Researcher: What are we starting from, and how does it sit?

The target, a plasmid mobilization protein from Eubacteriales: MEDKRNKGLYIKFTQEELDEIQDRMTDCNIKNRSGYIRKMALGGLIINLDSPQLHDVSRLLNITSNNVNQIAKVAHASRNIYLEDINDVGSKLAEIQYQFGQLLTELTELNTSIKQIRR

The starting nanobody: QVQLQESGGGLVQAGGSLRLSCAASGTTLSSLSTGWYRQAPGKEREFVATIFRNGYTLYADSVKGRFTISRDNAKNTVYLQMNSLKPEDTAVYYCAVSSLYFPVNPSSYDYWGQGTQVTVSS

Co-folded model of the target and the binder:
């Protein structure tokens, strides 16, 4: 009894927003609009994405990249038997740096949208 | 003196293909890491693909599966094969080289080409 849905909420959308919502519901084979909206609102996360820790990770990745490039240079010049392992680490680090940069870009765009909601 | 010459740009319809070439003089591309970047009007320069000195390749998510970077050591040339082109791929494409083994951003590249225009029409 205490879990009955008897509280209403009035929200206005543009037609383009309704079309997008309908497209997403169709892709998931969901017909209940109120249920879809409720699930997205309750299951979504709004987090503070402007964290000093994320910027520290970016800085540390750049420092580590510079160090690995120096190690690879020395290993190549000295014909180090671990050169292939060093190259593997370097290639993987570069991919991590790329993916983290993409993540930061996506978080920045989301944070801009969240700031609009908080206003 | 290191010089890079891009070629192969042009106008193509959506779904089409182009192959860009980056020919180098004054250096040997097999000993360098080579990258492709692109810049659309009003946008920042965007990473496209890199082939590291060791041959490992890295692609931007937006082009993965459609673009292939390769190096022909005999011709001292790096290629970017671009398939299934979209209007969003329209940009000036730049090749760049780095003496670093694993360059990951534009500031890591020592020499840049002049760019070649790619235009993809709907």
């Amino acid at each position: 009894m205490e879990d009955k849905r008897n509280k209403g909420l009035y929200i206005k959308f543009t037609q383009e927003e309704l079309d997008e919502i309908q497209d997403r519901m169709t892709d998931c084979n969901i017909k209940n609009r109120s249920g879809y909206i409720r699930k997205m609102a309750l299951g979504g996360l709004i987090i503070n994405l402007d964290s000093p820790q994320l910027h520290d990770v970016s800085r540390l990745l750049n420092i580590t990249s510079n160090n690995v490039n120096q190690i690879a240079k020395v290993a190549h010049a000295s014909r180090n038997i671990y050169l292939e392992d060093i190259n593997d680490v370097g290639s993987k680090l570069a991919e991590i740096q790329y993916q983290f940069g993409q993540l930061l870009t996506e978080l920045t765009e989301l944070n801009t949208s969240i700031k609009q909601i908080r206003r | 003196q290191v010089q890079l010459q891009e070629s192969g740009g042009g106008l193509v319809q959506a779904g089409g293909s182009l192959r860009l070439s980056c020919a180098a003089s004054g250096t040997t591309l097999s000993s360098l890491s080579t990258g492709w970047y692109r810049q659309a009007p009003g946008k920042e320069r965007e990473f496209v693909a890199t082939i590291f000195r060791n041959g490992y390749t890295l692609y931007a998510d937006s082009v993965k599966g459609r673009f292939t970077i390769s190096r022909d050591n005999a011709k001292n040339t790096v290629y970017l094969q671009m398939n299934s082109l979209k209007p969003e791929d329209t940009a000036v494409y730049y090749c760049a080289v780095s003496s670093l083994y694993f360059p990951v951003n534009p500031s890591s590249y020592d020499y840049w080409g002049q760019g070649t225009q790619v235009t993809v029409s709907s």

Modeller: All structures and binding changes here are computed, and none is confirmed by measurement. Numbering is sequential along each chain, not an antibody scheme.

The binder lies against target helices. In CDR3, Tyr101 and Phe102 hydrogen-bond through the backbone to target Asn69, while Val104 rests on target Ala94 and Gln97. CDR2 reaches target His76, Asn87, Ser91 and Glu95, and framework Phe47 meets target Tyr98.

Researcher: Do asparagine in place of Leu100 and isoleucine in place of Tyr101 weaken binding?

Modeller: Yes, predicted binding is far weaker. Leu100 lay against target Asn69, and Tyr101 against target Ala72, Lys73 and His76. The variant has no reliable pose, and this step cannot separate the mutations.

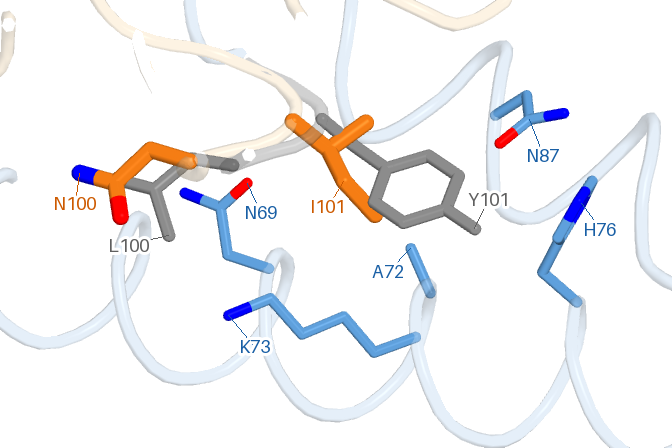
Asn100 and Ile101 near target Asn69, Ala72 and His76, with old side chains gray, new ones orange and target residues blue. Here and below, any dashes link polar atoms that lie close in one sampled model; a bond that most other predictions lack is treated as absent in the text.

Researcher: Would leucine in place of Tyr101, alone, bind less well than the starting design?

Modeller: Yes, far less well in the prediction, with no dependable pose. Leucine lacks tyrosine's flat ring and polar tip, either of which may matter beside target Lys73 and His76.

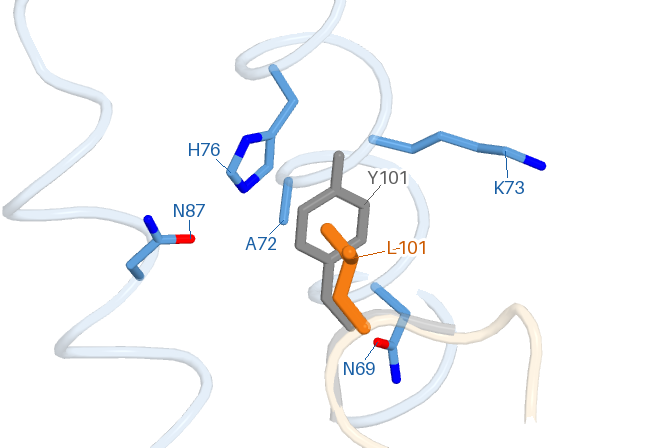
Leucine in place of Tyr101, with target Ala72, Lys73 and His76.

Researcher: How would glutamate in place of Tyr101 change the interaction?

Modeller: It likely wouldn't, by the prediction. Glutamate keeps the backbone bond and the packing on target Ala72 and His76, trading contact with Lys73 for a hydrogen bond to His76. A ring seems dispensable, so polarity may count. We keep tyrosine.

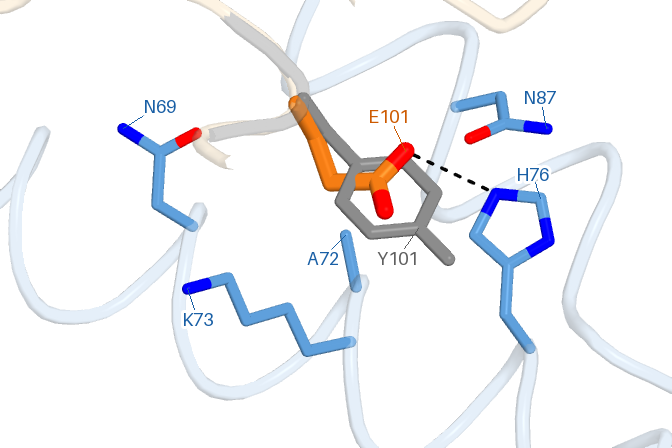
Glutamate in place of Tyr101, with target Asn69, Ala72 and His76.

Researcher: How would histidine in place of Leu58, with asparagine in place of Phe102, change engagement?

Modeller: Computed engagement weakens greatly, and the pose becomes uncertain. Leu58 touched target Glu95, while Phe102 covered target Val68, Asn87, Gly90 and Ser91. Either mutation could be responsible.

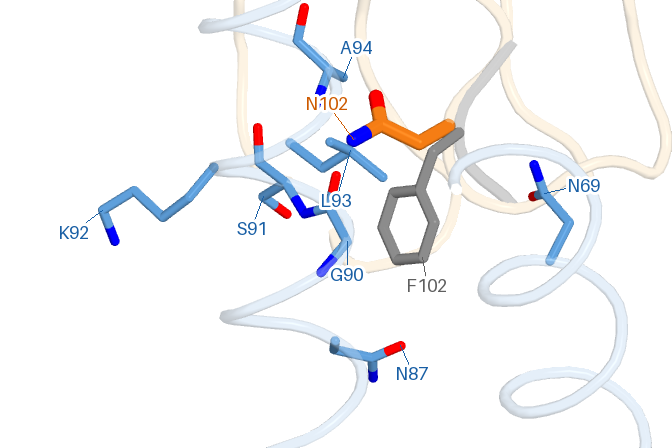
Asparagine in place of Phe102, overlaid on the earlier pose, with target Asn87, Gly90 and Ser91.

Researcher: Does serine in place of Phe102 strengthen binding?

Modeller: No, predicted binding gets far weaker, with no settled pose. Target Gly90 has no side chain, probably leaving a hollow that a ring fills and serine cannot.

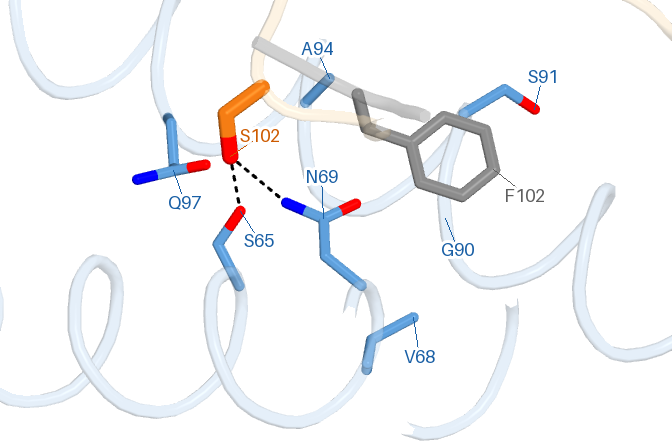
Serine in place of Phe102, with target Val68, Gly90 and Ser91.

Researcher: Do proline in place of Phe52 and phenylalanine in place of Leu100 make a weaker binder?

Modeller: No, predicted binding is about unchanged. Pro52 gives up Phe52's packing on target Ser91 and Ala94, while Phe100 reaches target Asn66 as well as Asn69. Neighbouring hydrogen bonds rearrange, and gains may offset losses. Neither mutation is kept.

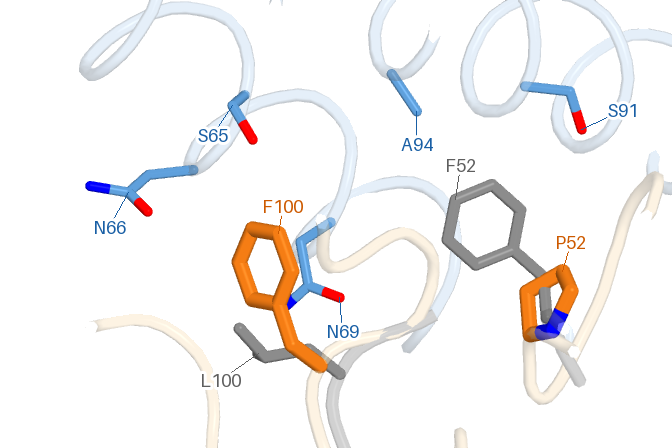
Pro52 and Phe100, with target Asn66, Asn69, Ser91 and Ala94.

Researcher: Would phenylalanine in place of Leu58, with proline in place of Phe102, bind less well?

Modeller: Yes, the modelled loss is large, and no trustworthy pose emerges. Proline removes the aromatic ring and constrains the backbone where it bonded to target Asn69, though Phe58 may contribute too.

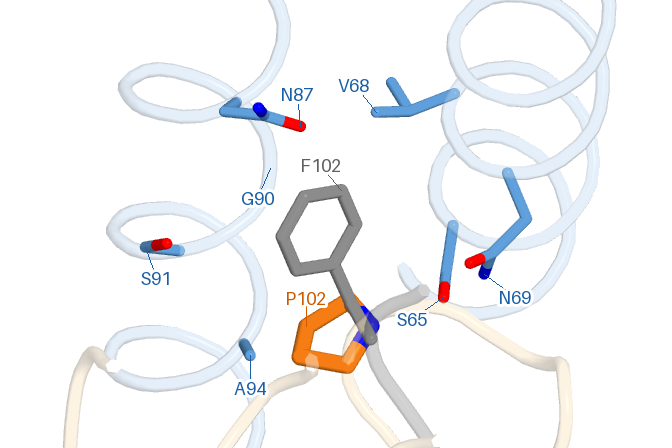
Proline in place of Phe102, overlaid on the earlier pose, with target Val68, Asn69 and Gly90.

Researcher: How would alanine in place of Val104 change the interaction?

Modeller: Little change is predicted. Alanine still packs on target Ala94 and Gln97, so a methyl group may suffice, although binder Asn54 and Tyr56 lose their hydrogen bonds. Valine stays.

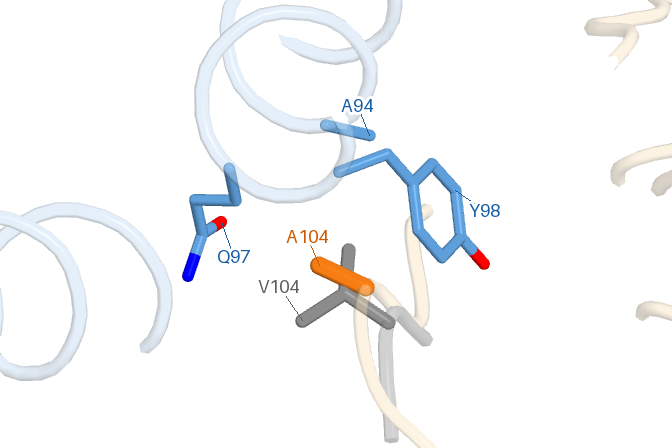
Alanine in place of Val104, with target Ala94 and Gln97.

Researcher: How would valine in place of Tyr101 affect engagement?

Modeller: It weakens predicted engagement and leaves the pose unresolved. Like leucine and isoleucine, valine offers only hydrocarbon to a partly polar patch. The starting design remains the best so far.

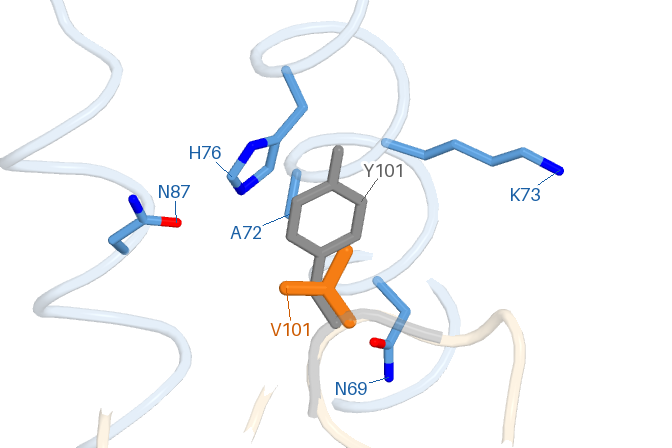
Valine in place of Tyr101, with target Ala72, Lys73 and His76.

Researcher: Do isoleucine in place of Arg53 and histidine in place of Tyr101 strengthen binding?

Modeller: Yes, in the prediction, and both carry forward. Ile53 loses arginine's hydrogen bond to target His76. His101 keeps the backbone bond and packs on target Ala72 and Lys73, though not His76. Its polar ring fits the pattern at 101, but the contacts don't explain the gain, and neither mutation can claim it alone.

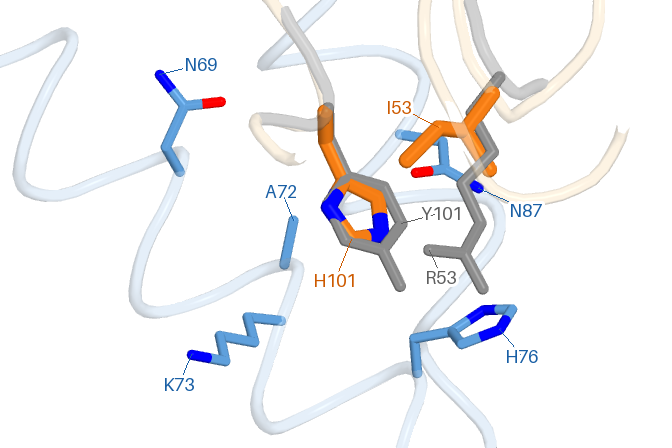
Ile53 and His101, with target Ala72, Lys73 and His76.

Researcher: Does glutamine in place of Leu58 make this a weaker binder?

Modeller: No, a stronger one by the prediction, so it stays. Leucine merely rested on target Glu95. Glutamine hydrogen-bonds to it and to the backbone of target Ala94, plausibly a better use of this polar surface. Binder Asp61 gains a bond to target Gln99 but nears Glu95's like charge. Binder Asn54 switches its bond from target Ser91 to Asn87, and Tyr56 loses its bond to Glu95.

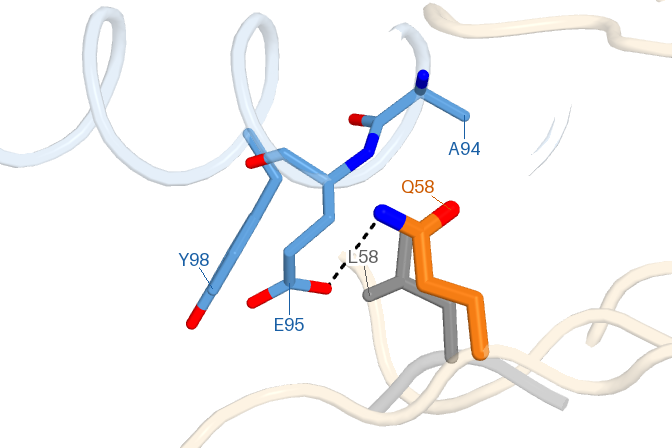
Glutamine in place of Leu58, with target Ala94 and Glu95.

Researcher: Would phenylalanine in place of Asn105 bind less well than the best design so far?

Modeller: Yes, it is expected to, so it is dropped. Asn105 had no lasting target contact, while phenylalanine packs on target Gln97. That added contact doesn't explain the loss.

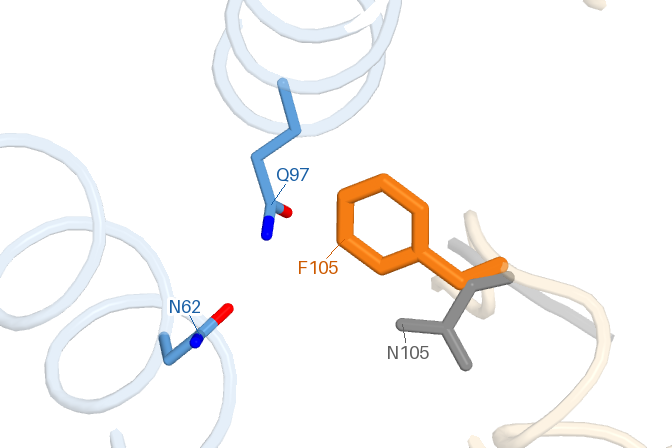
Phenylalanine in place of Asn105, with target Asn62 and Gln97.

Researcher: How would proline in place of Tyr56 and lysine in place of Leu100 change the interaction?

Modeller: They are predicted to weaken it, and neither stays. Packing on target Ser91 and Asn69, respectively, dwindles to a graze. Proline might also distort CDR2, but the effects can't be separated.

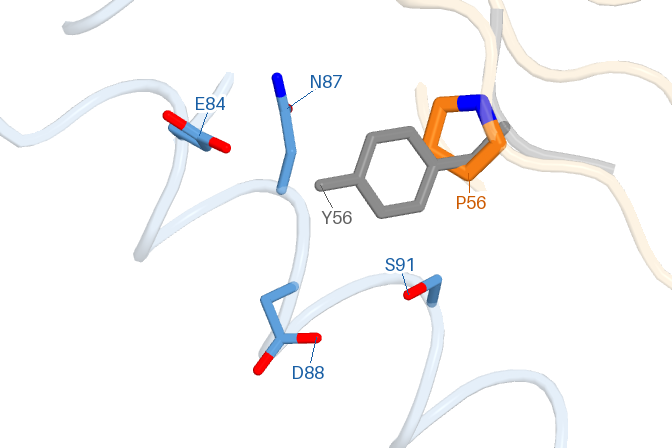
Proline in place of Tyr56, with target Asn87, Asp88 and Ser91.

Researcher: How would serine in place of Tyr56 change engagement?

Modeller: It strengthens computed engagement and carries forward. Serine also only brushes target Ser91, so tyrosine's packing seems unnecessary. Binder Asn54 loses its bond to target Asn87, and Phe102 its contact with target Val68, leaving the gain unexplained.

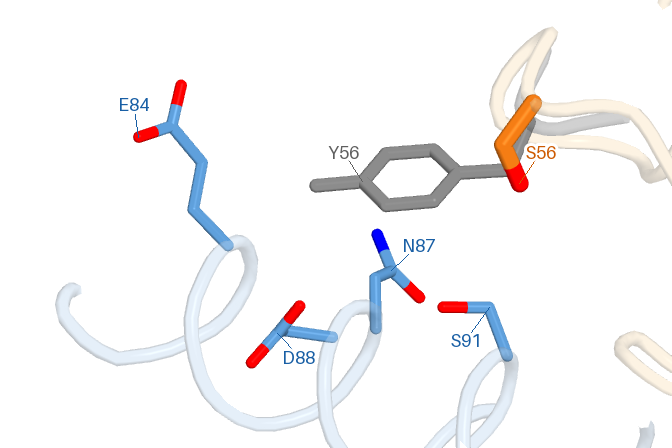
Serine in place of Tyr56, with target Asn87, Asp88 and Ser91.

Researcher: Do serine in place of Asn54 and aspartate in place of Ser108 strengthen binding?

Modeller: Yes, predicted binding strengthens, and both stay. Ser54 packs on target Asn87 as asparagine did, and binder Phe52 regains target Ser91. Position 108 makes no persistent contact before or after, and which mutation helps is unclear.

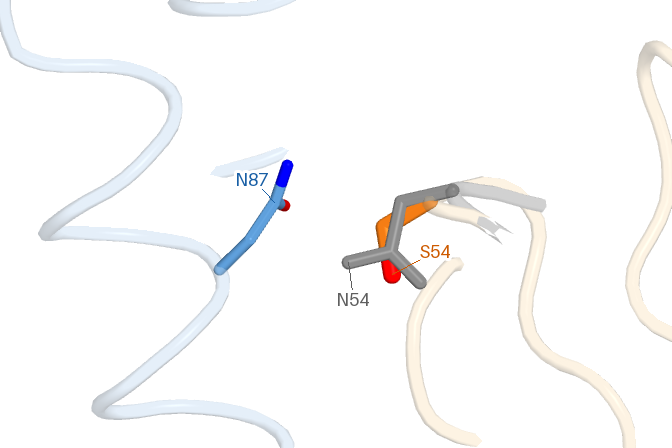
Serine in place of Asn54, with target Asn87.

Researcher: Which design is best overall?

Modeller: That one, carrying Ile53, Ser54, Ser56, Gln58, His101 and Asp108. It is predicted to bind far better than the start, with moderate confidence in the interface.

Its sequence: QVQLQESGGGLVQAGGSLRLSCAASGTTLSSLSTGWYRQAPGKEREFVATIFISGSTQYADSVKGRFTISRDNAKNTVYLQMNSLKPEDTAVYYCAVSSLHFPVNPSDYDYWGQGTQVTVSS

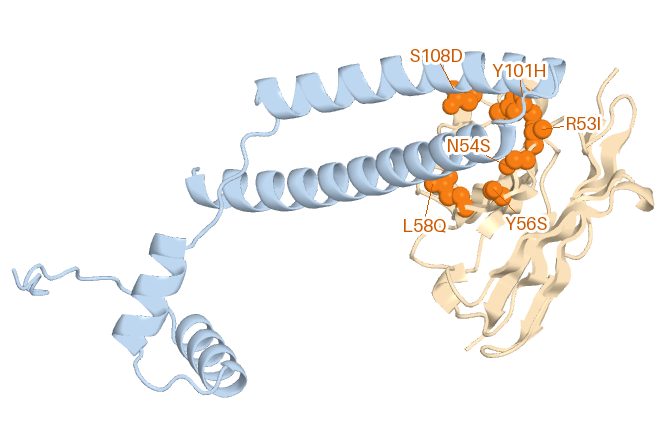
The final complex, with the target pale blue, the binder pale orange and changed side chains as orange spheres.

Researcher: What does this target want from a binder?

Modeller: The predictions favor phenylalanine at binder position 102, over target Gly90, and a side chain with a polar group at 101, both anchored through the backbone to target Asn69. They favor glutamine at 58 for target Ala94 and Glu95, and serine over tyrosine at 56, while valine or alanine serves at 104. The framework also takes part, with Phe47 and Ala60 on target Tyr98, Asp61 bonding to target Tyr98 and Gln99, and Lys64 forming a salt bridge with target Glu95. They argue against aliphatic side chains at 101, losing the aromatic ring at 102, and phenylalanine at 105.